# Side-chain swaps in a minibinder against a Streptosporangiales N-acetyltransferase

The target is an N-acetyltransferase from Streptosporangiales, or possibly one domain of it. The site combines a largely hydrophobic N-terminal loop with neighbouring strands and helices, bordered by charged residues.

Target sequence: MTLFFPYLETKRIRLVPAAEQDARILYGLLLRLGMASLPTLDEFMKATAGGVAARFLVQRQDDGETVGYSSLHQMVPAAGHVEAGIYLDPEHIRSGLGAEASTLTLNYAFATWNVRKVYFQTTEASFDDFGPLLDVLTKEAVLPNHVFFRGRLWDVHIYAVYREEWEQTGETFVSRLALRRDP

The starting design, a 70-residue minibinder, meets this surface with two helices.

Starting sequence: MLTFKERFRAFLIALRFAVAMLAEKVRRVRRRRRRRGDDDDDDREIRRLYREYMRIMRRIVRNFLRQLRR

All structures and effects on binding described here are computed, not measured. Each mutant carries swaps in the binder and is compared with the current lead, initially the starting design.

## The hydrophobic face and its polar borders

M21L scores far below the starting design. Binder M21, in helix 1, rests against target P17 and A54, whereas the leucine mutant cannot be placed reliably. A branched side chain may fit this spot less well than flexible methionine.

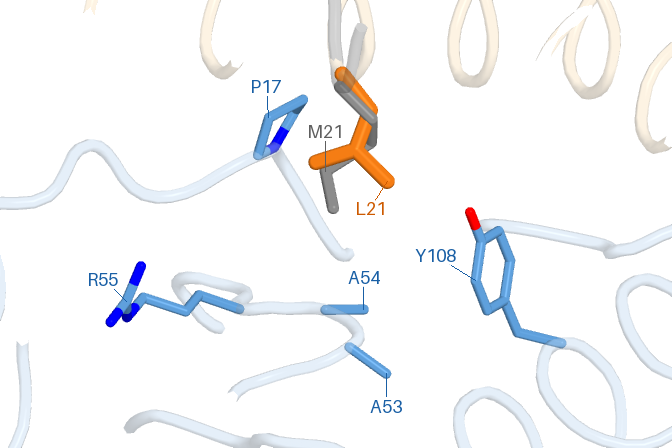
M21L near target P17, A54 and Y108, with the old side chain in gray, the new one in orange and target residues in blue. Here and below, any dashes link polar atoms that lie close in one sampled model; a bond that most other predictions lack is treated as absent in the text.

F64N is expected to reduce affinity greatly. Binder F64, in helix 2, only grazes target F5, yet asparagine leaves the complex poorly defined. So light a contact hardly explains the loss; the ring may instead support the binder's own fold.

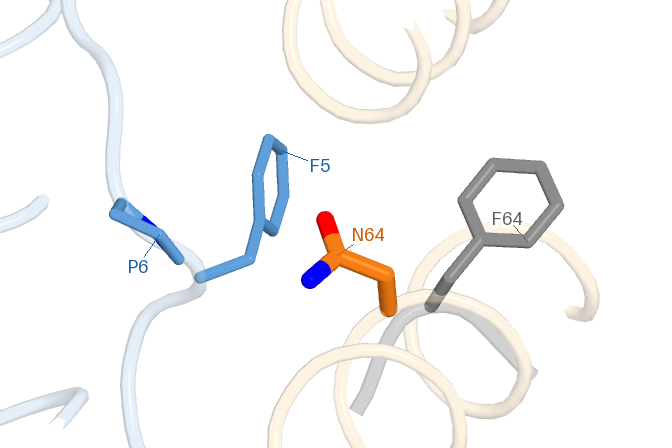
F64N beside target F5 and P6.

With R9V+K25R, the modelled interaction gets much weaker. In helix 1, binder R9 forms a salt bridge with target E9, though it also lies near target R181, and binder K25 hydrogen-bonds to the backbone of target A53. The mutant has no dependable binding mode. Losing the charge pair is a plausible cause, but neither swap is tested alone.

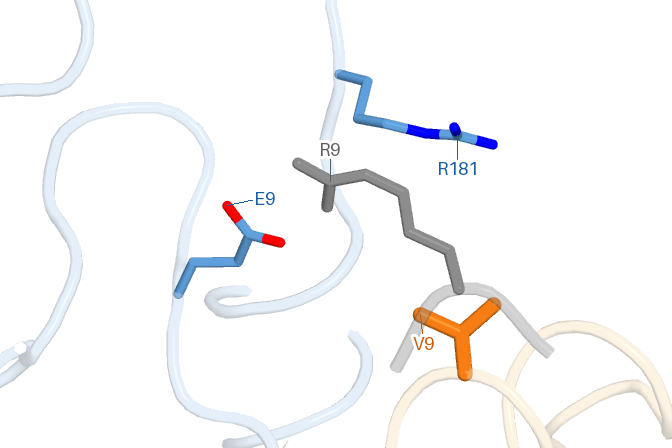
R9V with target E9 and R181.

F11I+A14R also scores far below the current lead. Both helix 1 positions lie against target F5, and binder A14 touches target P6 as well. The mutant's placement is uncertain, perhaps because arginine crowds a nonpolar space suited to alanine, or because isoleucine cannot replace the ring.

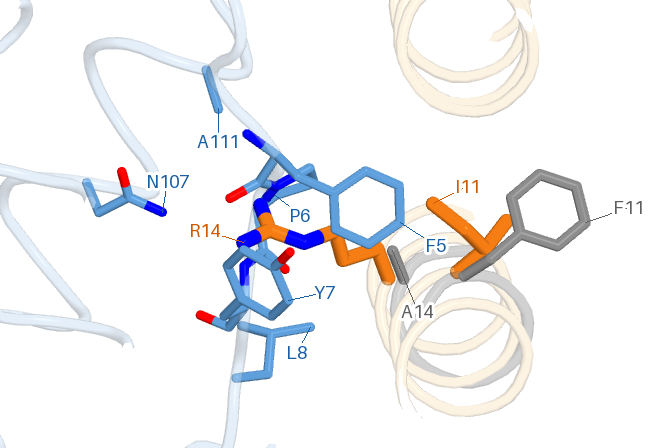
F11I+A14R laid onto the earlier design's pose, near target F5, P6, Y7 and L8.

A large drop in affinity is expected for E6Q+E24I. In helix 1, binder E6 just reaches target L179 and R181, while binder E24 touches target A19 and hydrogen-bonds to the backbone of target E20. No convincing complex emerges. Isoleucine's side chain cannot make that bond, which may account for part of the loss.

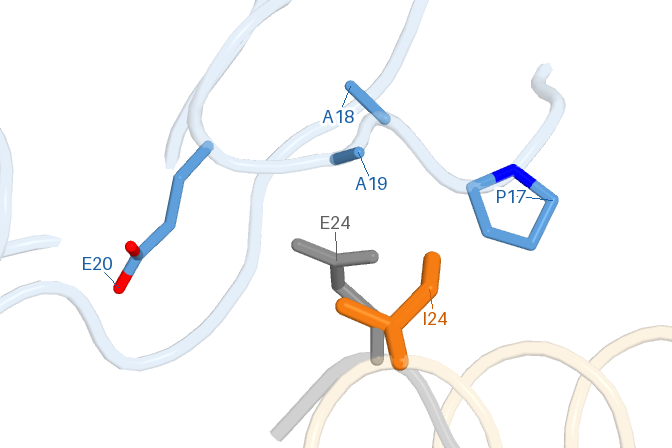
E24I alongside target P17, A19 and E20.

## Contacts along the target backbone and near target E20

N63A scores far above the starting design and becomes the current lead. In helix 2, binder N63 hydrogen-bonds to the backbone of target F4; alanine instead nestles against target L3 and F5. Binder R59 gains a hydrogen bond to the backbone of target A111, and binder R66 gains one to the backbone of target L3, plus a salt bridge with target E171. Binder I60 loses contact with target F5. The small, helix-favoring residue probably lets helix 2 settle better against the loop.

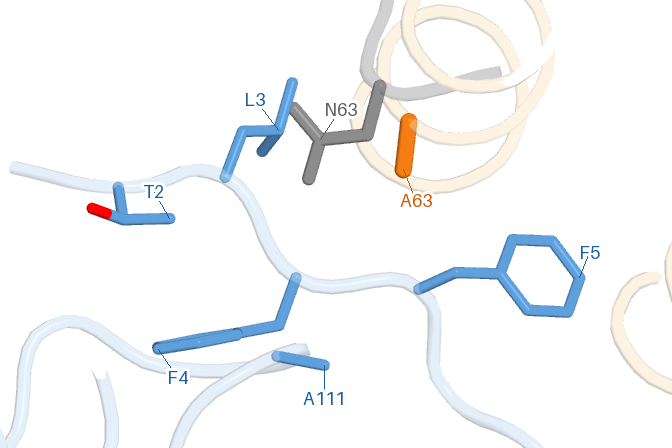
N63A among target L3, F4 and F5.

On the N63A background, R28P makes the modelled interaction much weaker. Binder R28, in helix 1, leans on target E20 near the like-charged target R55. With proline, the binder finds no reliable position. Proline lacks the backbone amide hydrogen that a helix needs and likely distorts this one.

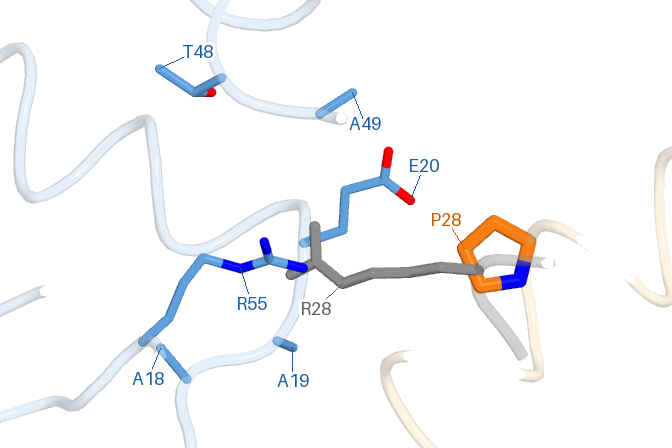
R28P near target E20, A49 and R55.

R28V scores about level with the current lead and is not kept. Valine retains the contact with target E20 and removes the positive charge near target R55. The position apparently does not require arginine, which supports a backbone explanation for the proline result.

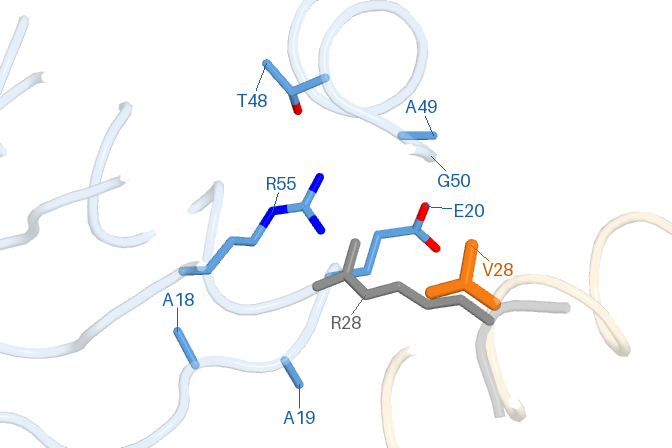
R28V near target E20, G50 and R55.

E24K+R59Q is expected to reduce affinity sharply. Binder E24 contacts target A19 and the backbone of target E20, despite the latter's like charge. Binder R59, in helix 2, hydrogen-bonds to target N114 and the target A111 backbone, close to target R163. Both swaps might ease repulsion, yet the complex becomes ill-defined, suggesting that the existing bonds matter more.

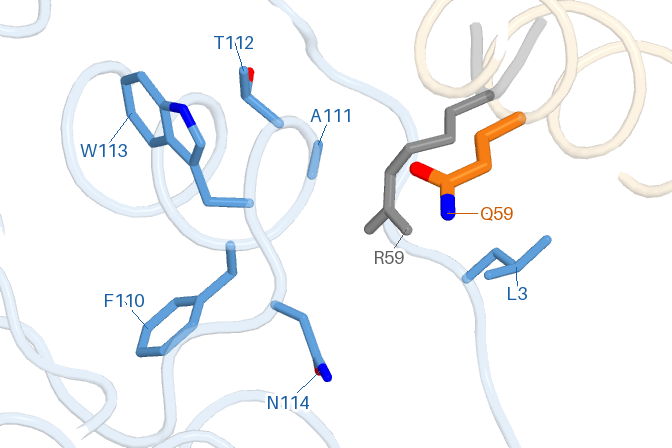
R59Q beside target A111, T112 and N114.

R59E alone scores far below the current lead. Glutamate gives up the bonds to target A111 and N114 and merely brushes target T2. Binder A63 and R66 both lose target L3, although binder R55 gains a hydrogen bond to the target T112 backbone. Arginine's reach and hydrogen-bond donors seem to hold helix 2 in place.

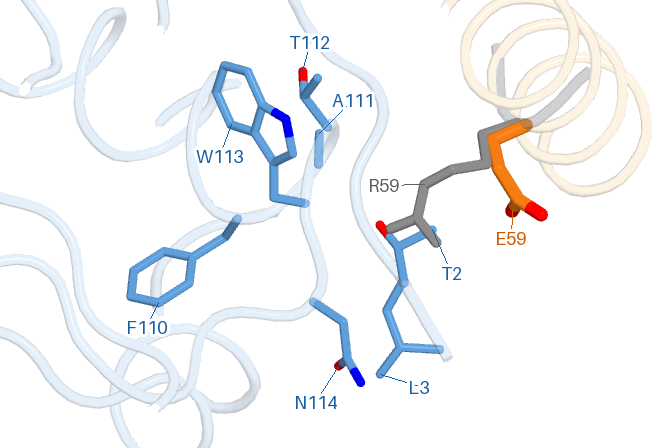
R59E with target T2, L3, A111 and N114.

The modelled interaction gets far weaker with K25Y+R28K. In the current lead, binder K25 bonds to the target A53 backbone and binder R28 touches target E20; the mutant's contacts cannot be assigned with confidence. Since position 28 accepts valine, suspicion falls on the bulky tyrosine, although its effect is not isolated.

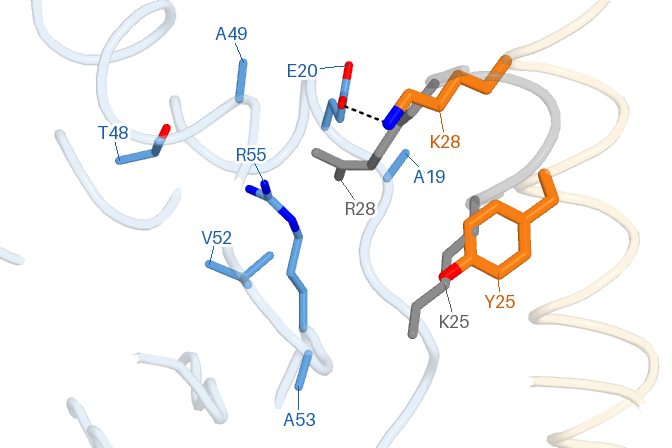
K25Y+R28K around target E20, V52, A53 and R55.

## The aromatic patches and their surroundings

A14F+M21L is expected to reduce affinity substantially. Binder A14 sits against target F5, and binder M21 against target P17 and A54, but the mutant lacks a well-defined fit. M21L was already very damaging in the starting design, so this result says little about phenylalanine itself.

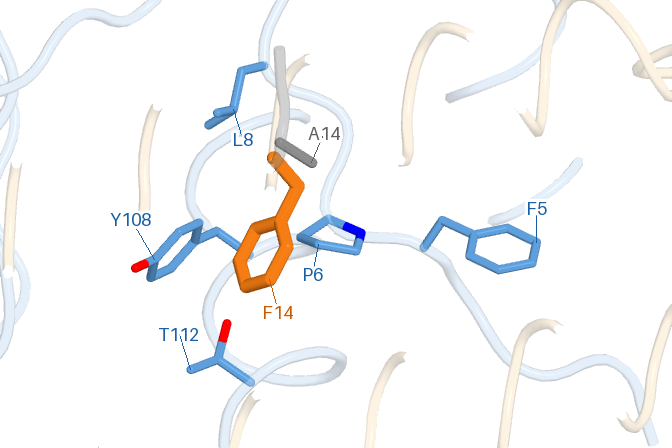
A14F among target F5, P6, L8 and Y108.

F11Y+F64Y falls far below the current lead in score. These binder rings approach target F5 from different helices, F11 closely and F64 marginally. With tyrosines, the binding geometry is uncertain. One or both added hydroxyls may be costly to bury in nonpolar surroundings.

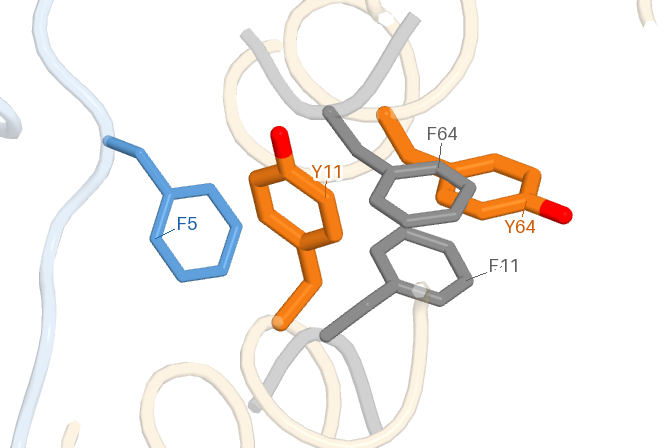
F11Y+F64Y laid onto the earlier design's pose, next to target F5.

F17T+Q67L is expected to enhance affinity, and both swaps join N63A in the current lead. In helix 1, binder F17 spans target L8, V16, P17, F56 and Y108, of which threonine keeps L8 and P17. In helix 2, leucine retains glutamine's contact with target F5 and replaces its hydrogen bond to target Y7 with nonpolar packing.

Nearby, binder M21 shifts from target P17 to Y108, binder K25 adds a bond to the target V52 backbone, and binder R28 reaches target G51. Binder A10 and F11 lose target Y7 and F5, respectively. Leucine may suit the aromatic loop, and the smaller threonine may let helix 1 reseat, but their contributions cannot be separated.

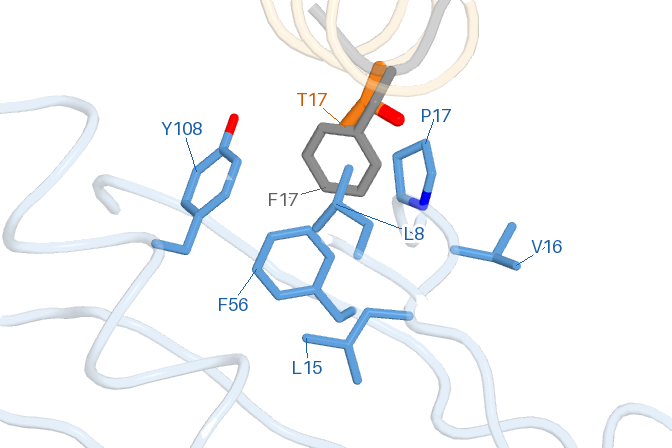
F17T among target L8, V16, P17, F56 and Y108.

A18H scores far below this new lead. Binder A18, in helix 1, has no persistent target contact, whereas histidine touches and hydrogen-bonds to target Y108. Binder A10 and F11 regain their loop contacts, but binder K25 loses its bond to target V52. These changes do not readily explain so large a loss.

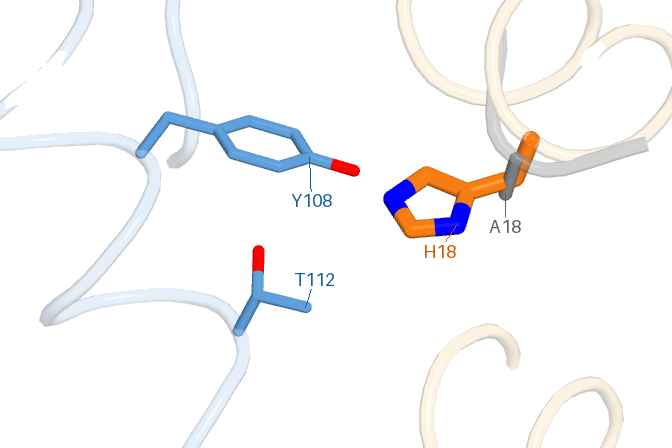
A18H beside target Y108 and T112.

R62F leaves the modelled interaction essentially unchanged and is not carried forward. At this helix 2 position, arginine and phenylalanine both only skim target L3. The site is probably too peripheral for added hydrophobic surface to help.

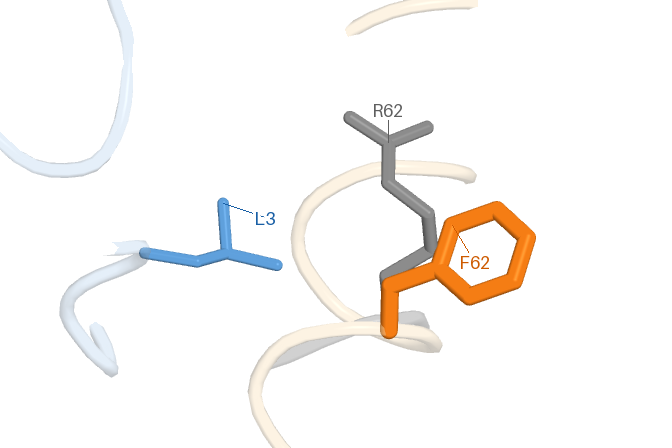
R62F next to target L3.

With A18H+M21H, the modelled interaction gets weaker. Binder H18, like the alanine it replaces, makes no lasting target contact here. Binder H21 keeps methionine's contacts with target A54 and Y108, adds target F56, and hydrogen-bonds to target Y108 and the target R55 backbone. Binder F11 and T17 gain target F5 and F56, respectively, while binder K25 loses target V52 and binder R28 trades target G51 for A49. Burying polar rings may cost more than the new bonds return. The drop is milder than with A18H alone, however, so M21H is not shown to be harmful in itself.

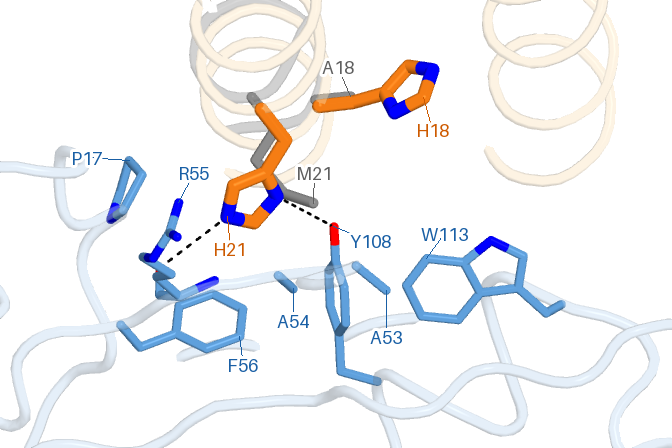
A18H+M21H near target A54, R55, F56 and Y108.

## The interface as a whole

The best design is F17T+N63A+Q67L. It scores far above the starting design, and its interface is predicted with confidence.

Final sequence: MLTFKERFRAFLIALRTAVAMLAEKVRRVRRRRRRRGDDDDDDREIRRLYREYMRIMRRIVRAFLRLLRR

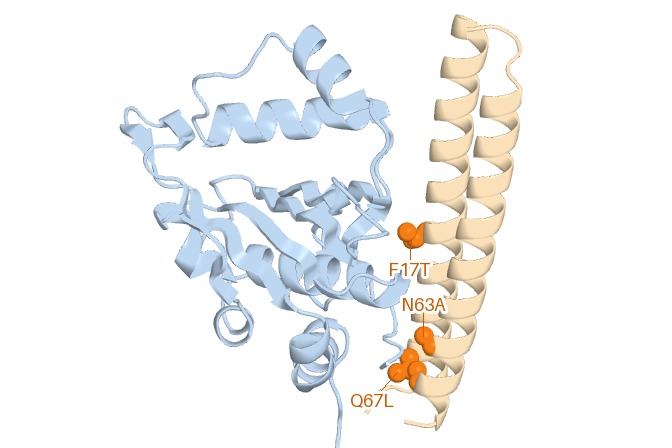
The final complex, with the target in pale blue, the binder in pale orange and the side chains of F17T, N63A and Q67L as orange spheres.

The predictions favor nonpolar side chains along the target's N-terminal loop, supplied by binder L2, A10, I13, A63 and L67. The clearest preference is for alanine over asparagine at binder position 63, against target L3 and F5. Leucine at 67 and threonine at 17 are supported only as a pair. Beside target A54, binder position 21 favors methionine over leucine.

Around this core, the models favor long polar side chains, notably binder R59 donating hydrogen bonds to target A111 and N114. The best design also keeps binder E24 and K25 against the target backbone, binder E52 against target W113, and salt bridges from binder R9 and R31 to target E9 and E20, though none of these is tested singly.

On the binder, the predictions argue against proline at 28, an acid at 59, histidine at 18 and polar replacements for F64. Valine at 28 and phenylalanine at 62 are tolerated without benefit. Extra hydrogen bonds or fewer like-charge neighbours do not by themselves raise predicted affinity, which seems to depend more on how well both helices sit against the target.